User: The target is a DUF4253 domain-containing protein from Cyanophyceae.

Target sequence: MIQNRQFEAEIIKLMADYGCYPLWWVSPDKVGDIDPESLPLIPETISRLEKWTEVYDATLNWQDPANSPELSPEAEAAFEKEGISLWKQLQTELAPNYQVVYFSESLGKVLSDPSEL

Starting nanobody, numbered sequentially along the chain: QVQLQESGGGLVQPGGSLRLSCAASGFTDDTHLMSWVRQAPGEGREWVSYIGYRGDFTYYADSVKGRFTIARDNVKNTLYLLMDSLKSDDTAVYYCARLLRRGGGSSNDGLEIVWGQGTQVTVSS

In silico complex, binder last:
Amino acid sequence: MIQNRQFEAEIIKLMADYGCYPLWWVSPDKVGDIDPESLPLIPETISRLEKWTEVYDATLNWQDPANSPELSPEAEAAFEKEGISLWKQLQTELAPNYQVVYFSESLGKVLSDPSEL
Amino acid sequence: QVQLQESGGGLVQPGGSLRLSCAASGFTDDTHLMSWVRQAPGEGREWVSYIGYRGDFTYYADSVKGRFTIARDNVKNTLYLLMDSLKSDDTAVYYCARLLRRGGGSSNDGLEIVWGQGTQVTVSS
């Protein structure tokens, strides 16, 4: 019984937020964002995560948030498309030790399985 | 609902130090950008500093860089601003703010900002 509990996957959430890494613990005993370098990810995936975060951060005017730029519908769609692609890549690279869920900006909710799209 | 309450303001001489605190309650999640904002009488708001969730991302306005330090304690849900080498130009009401952009199934979602009540800092020579 006790040995089998070490096979339970930890849950990671892919979610952009300002000034943060885009990966987050969901587990009851871990909190906060996760440095992608601390996970068994390939360098290209880490670079894609960083670029994805940079797109999100650019939507805030740090000197005057009320005049923050709005993304065009095309840019919003591209951001979501890359997010979903990253989500699937993370699931592949981190399985079976981690499960990855995704916060969809367009749906305003966390998704556990791409079939929920 | 999220509520923010500042404390720690007061009267200080130039060159002095103060520590502001902002207690946050009513959080529905724990992933928020926090900021200190100040407004002197008759002037616009100045976004002084920002801090991300873990505290390793920080931003400072040029007017305070090297003198002010932002920090947060996510266990206590408290935001801090440590102000050193204060000068008369730092006199203002200081507000903490929480910034969140939420999706909602449409492209018209906006930036949500929750404001505290403010605390007065007066630097008097």

Reply: All structures and outcomes here are computed predictions, untested by experiment.

User: What does Phe57Leu + Gly104Leu do in the first round?

Reply: The pair is predicted to be neutral, so the start remains the baseline. In CDR2, Leu57 keeps phenylalanine's contacts with target Gly19 and Trp62. In CDR3, Leu104 adds packing against target Tyr56, Leu71 and Phe79, but binder Tyr59 loses its packing on target Trp62. Gains and losses may cancel.

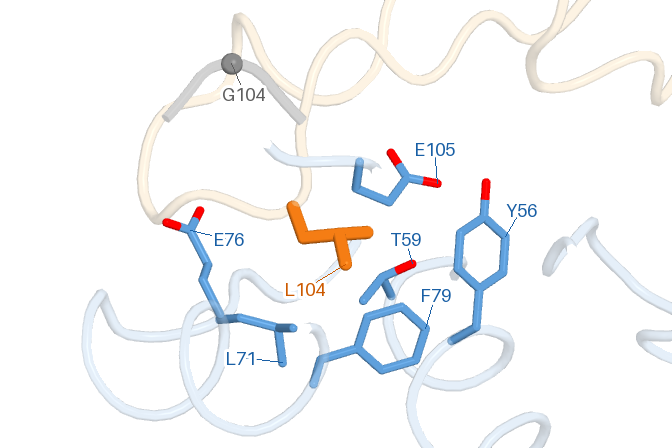
Gly104Leu near target Tyr56, Leu71 and Phe79, with the old residue overlaid in gray, the new in orange and the target in blue. Dashes in these pictures mark polar contacts in a single prediction; the text follows the consensus of the predictions, so the two can differ.

User: And Ser107Asn?

Reply: It ranks better and becomes the baseline. This CDR3 residue now brushes target Glu70 and Leu71 as well as Glu76, while binder Leu111 replaces binder Arg101 against target Tyr18. These small shifts do not clearly explain the gain.

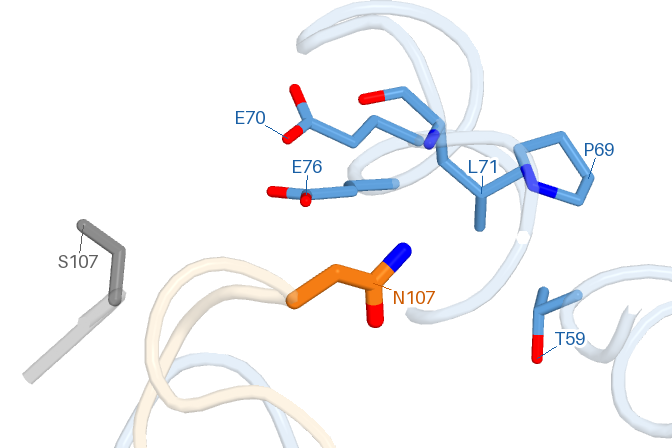
Ser107Asn beside target Glu70, Leu71 and Glu76.

User: What about Phe57Ile + Arg101His?

Reply: Predicted affinity falls sharply, and both are dropped. In the baseline, binder Phe57 rests on target Gly19 and Trp62, and binder Arg101 hydrogen-bonds to target Tyr56. The variant cannot be placed reliably on the target, and neither replacement can be singled out.

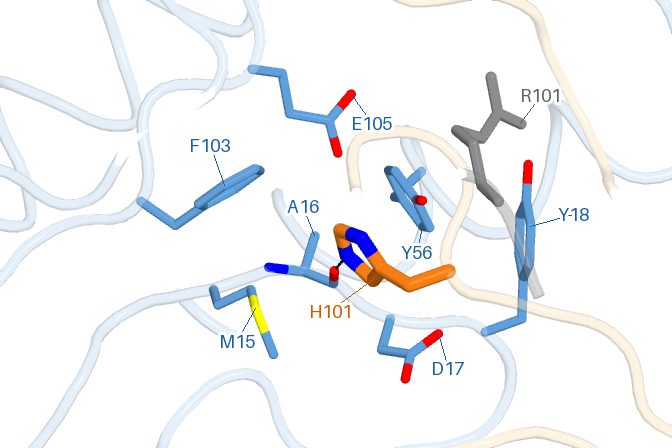
Arg101His with target Tyr18 and Tyr56.

User: How does Tyr53Lys + Gly104Ala fare?

Reply: It ranks worse, so the baseline stands. In CDR2, Lys53 keeps tyrosine's contact with target Gly32 and adds Trp24, while binder Ala104 loses glycine's faint contacts. Losing either the aromatic ring or the loop's flexibility could be responsible.

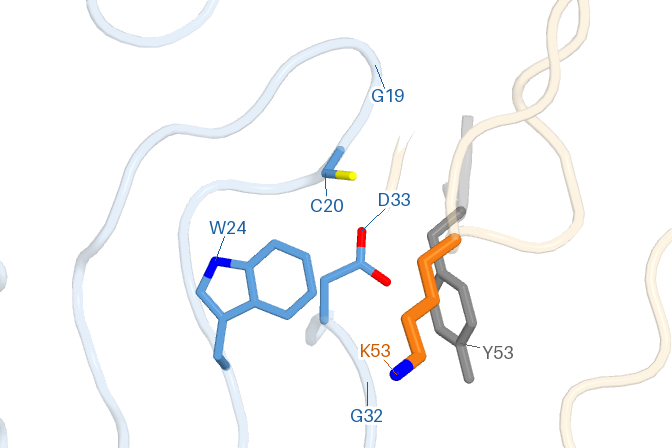
Tyr53Lys near target Trp24 and Gly32.

User: And Thr31Val + Asp56Gly?

Reply: The ranking is about the same, and neither is kept. Thr31 in CDR1 only grazes target Asp17, as Asp56 in CDR2 does target Tyr21. Their replacements make no lasting contact, so little seems at stake.

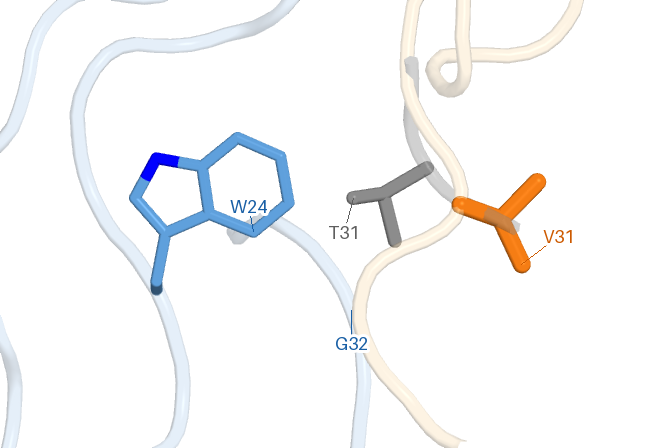
Thr31Val with target Trp24 and Gly32.

User: What happens with His32Leu + Asn107Ser?

Reply: This is predicted to be deleterious and is discarded. In CDR1, position 32 loses a light touch on target Asp17, and binder Ser107 makes no stable contact. Undoing the favorable Asn107 plausibly contributes, though Leu32 may too.

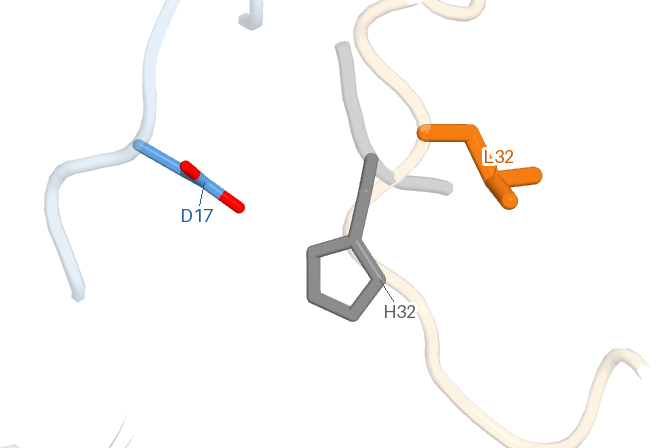
His32Leu beside target Asp17.

User: What about Asp56Ser + Gly105Leu?

Reply: Predicted affinity rises, and both join the baseline. Binder Gly105 offers only a backbone hydrogen bond to target Glu105. Leucine instead nestles among target Tyr56, Thr59, Leu71, Glu76 and Phe79, with its backbone bonding to Leu71 and Glu76. Its CDR3 neighbors Ser106 and Asn108 gain hydrogen bonds to target Glu76 and Glu70, respectively. Binder Ser56 has no steady contact, so filling this largely hydrophobic pocket is the likelier cause, although the round does not separate the two.

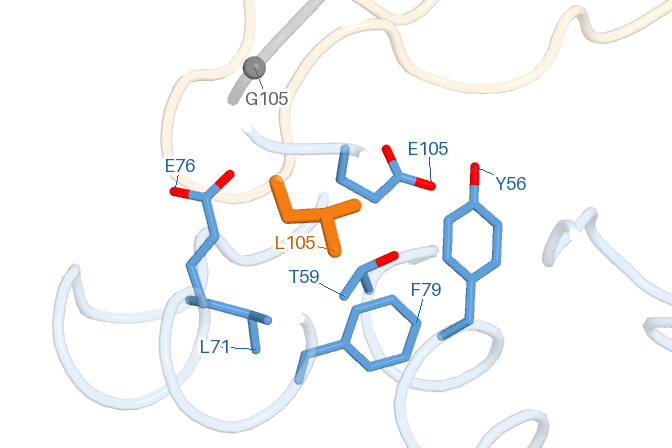
Gly105Leu among target Tyr56, Leu71, Glu76 and Phe79.

User: And Leu105Lys?

Reply: It ranks far worse, so leucine stays. Lysine merely skims target Glu76, and the hydrogen bonds from binder Ser106 and Asn108 disappear. The pocket probably disfavors a buried charge, and leucine appears to anchor the surrounding loop.

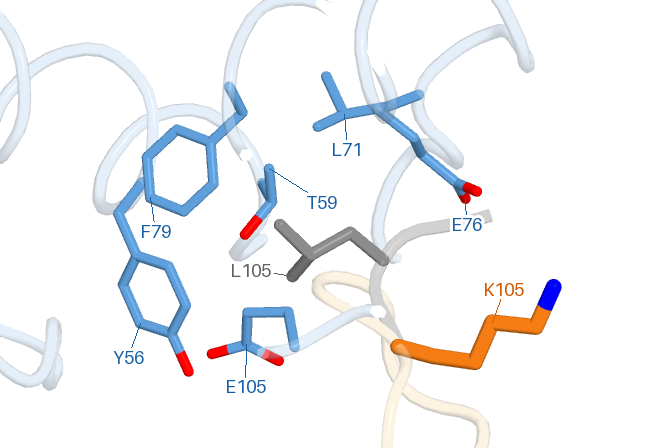
Leu105Lys with target Leu71, Glu76 and Phe79.

User: How does Arg54His do?

Reply: This CDR2 replacement is predicted to be beneficial and is carried forward. Histidine lies against target Tyr21 and Asp33 just as arginine does, and binder Tyr53 now reaches that aspartate too. A shorter side chain may let the loop settle closer.

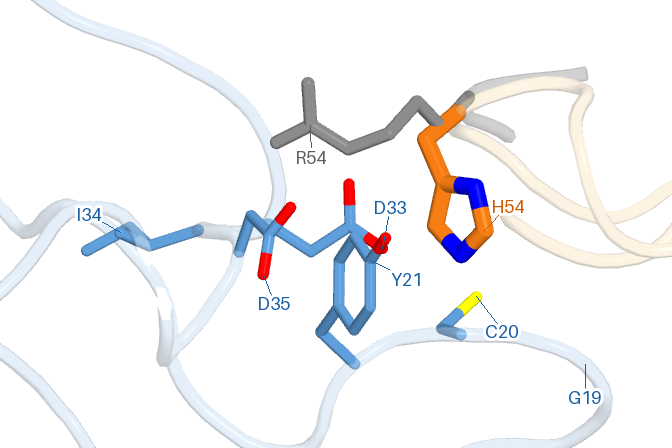
Arg54His beside target Tyr21 and Asp33.

User: And His32Lys?

Reply: Predicted affinity holds about level, and histidine stays. Lysine keeps the contact with target Trp24 but loses the hydrogen bond to target Asp17 that histidine makes in this baseline. No salt bridge replaces it, which suggests that bond contributes little.

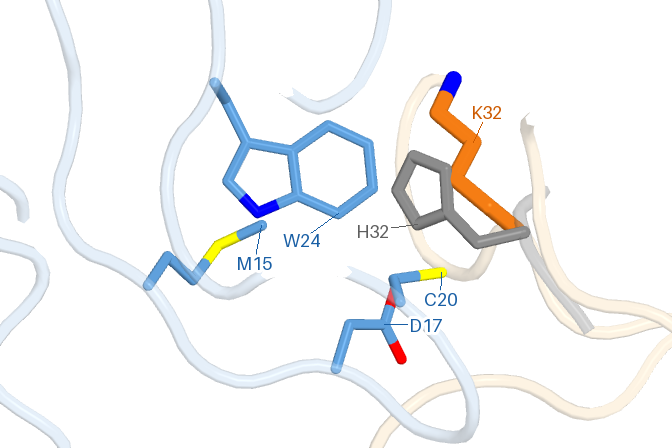
His32Lys near target Asp17 and Trp24.

User: What does Tyr50Arg do?

Reply: Predicted affinity falls steeply, so tyrosine is retained. At this CDR2 position, both residues touch target Trp62 and hydrogen-bond to its backbone, but with arginine, binder Phe57 loses contact with that tryptophan. The tyrosine ring may support an aromatic cluster, though the contacts only partly explain so large a drop.

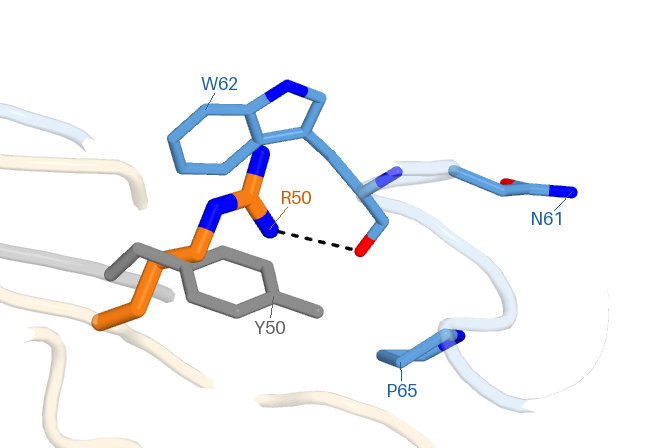
Tyr50Arg beside target Trp62 and Pro65.

User: What about Leu105Gly + Ser106Pro?

Reply: The pair ranks worse and is set aside. Glycine vacates the pocket, and proline lacks serine's hydroxyl for bonding to target Glu76. Binder Arg102 also loses its hold on target Tyr18, Thr59 and Pro69. This fits an anchoring role for leucine, but proline may share the blame.

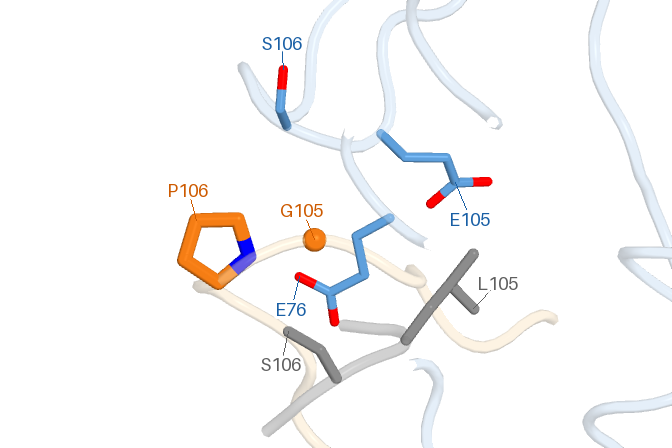
Leu105Gly + Ser106Pro with target Glu76, Glu105 and Ser106.

User: And Asn108His?

Reply: It is predicted to be neutral, leaving the baseline unchanged. Both residues lean on target Glu70 and hydrogen-bond to it, asparagine through its backbone and histidine through its side chain, apparently an even trade.

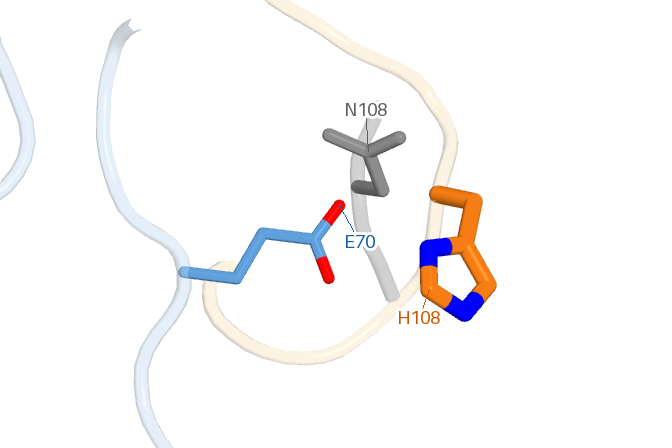
Asn108His beside target Glu70.

User: How about Ser106Asn?

Reply: It ranks about the same, so serine stays. Asparagine preserves the hydrogen bond to target Glu76, although contact with target Pro73 goes, as does binder Leu105's backbone bond to that glutamate. Either small polar residue seems adequate.

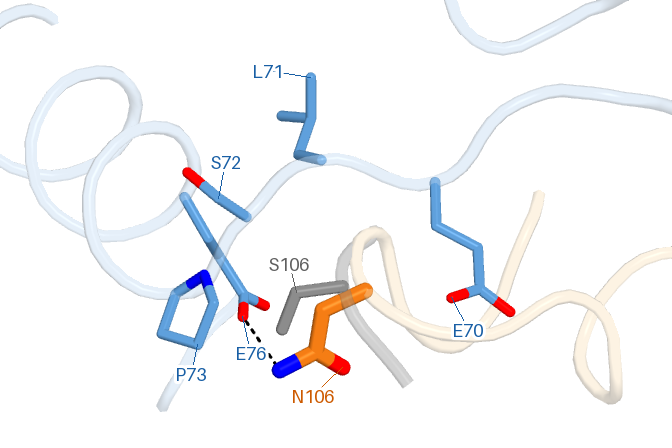
Ser106Asn near target Pro73 and Glu76.

User: What comes of His54Ser + Leu100Trp?

Reply: The pair ranks better and becomes the baseline. Binder Ser54 trades histidine's packing for a hydrogen bond to target Asp33. In CDR3, Trp100 has no stable target contact, where leucine grazes target Tyr18. Elsewhere, binder Thr31 gains contact with target Trp24, binder Ser56 meets target Tyr21, and binder Arg101 hydrogen-bonds to target Tyr18, while some other packing is lost. Serine's bond or an indirect effect of tryptophan could account for the gain.

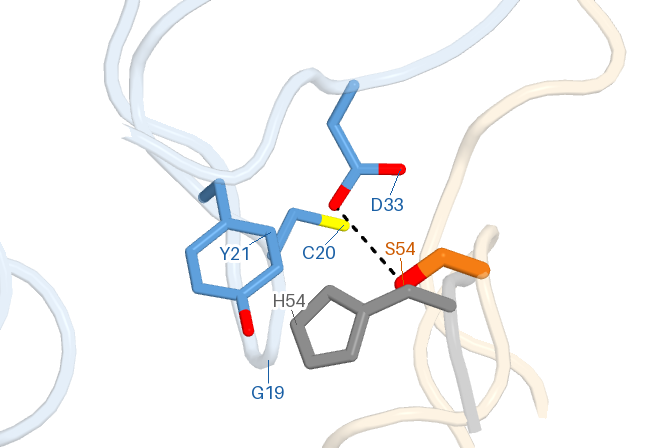
His54Ser with target Tyr21 and Asp33.

User: And Tyr50Ile?

Reply: It is predicted to be strongly deleterious and is not kept. Isoleucine still touches target Trp62 but cannot hydrogen-bond to its backbone, and binder Leu111 slips off target Leu60. Since arginine keeps that bond and also ranks far worse, the position probably needs tyrosine's ring, perhaps together with its hydroxyl.

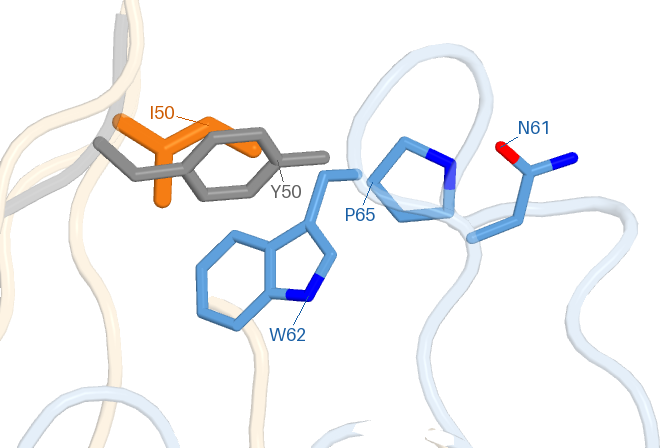
Tyr50Ile beside target Trp62 and Pro65.

User: Which design ranks best overall?

Reply: The one carrying Arg54Ser + Asp56Ser + Leu100Trp + Gly105Leu + Ser107Asn. It ranks far better than the start, with a confidently predicted interface.

Its sequence is: QVQLQESGGGLVQPGGSLRLSCAASGFTDDTHLMSWVRQAPGEGREWVSYIGYSGSFTYYADSVKGRFTIARDNVKNTLYLLMDSLKSDDTAVYYCARLWRRGGLSNNDGLEIVWGQGTQVTVSS

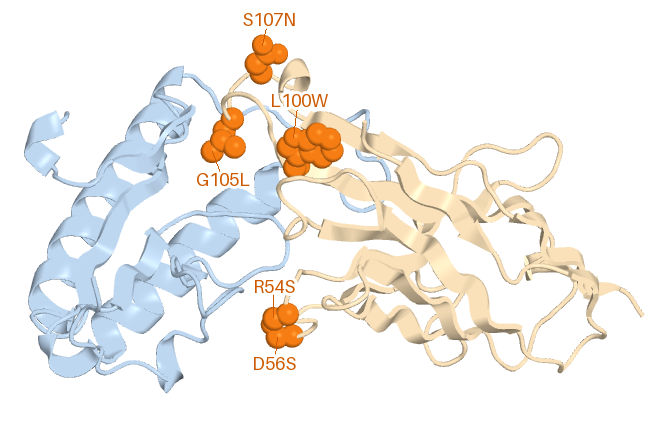
The whole complex, with the target in pale blue, the binder in pale orange and side chains that differ from the start as orange spheres.

User: What does this target want from a binder?

Reply: The predictions favor two anchors: binder Tyr50, packed against target Trp62 and bonded to its backbone, and binder Leu105, in the pocket lined by target Tyr56, Leu71 and Phe79. Placement seems to matter, since leucine at 104, tried only alongside Phe57Leu, brings no net gain.

Around these, they favor histidine or serine over arginine at binder position 54, facing target Asp33, along with a small hydrogen-bonding residue at 106 for target Glu76, and asparagine at 107. Binder Leu33, Trp47, Leu99 and Leu111 supply hydrophobic contacts but are never varied, while positions 31 and 108 tolerate the replacements tried.

The predictions argue most clearly against arginine or isoleucine at binder position 50 and lysine at 105. Leu105Gly + Ser106Pro, Phe57Ile + Arg101His, Tyr53Lys + Gly104Ala and His32Leu + Asn107Ser are also disfavored, though only as pairs.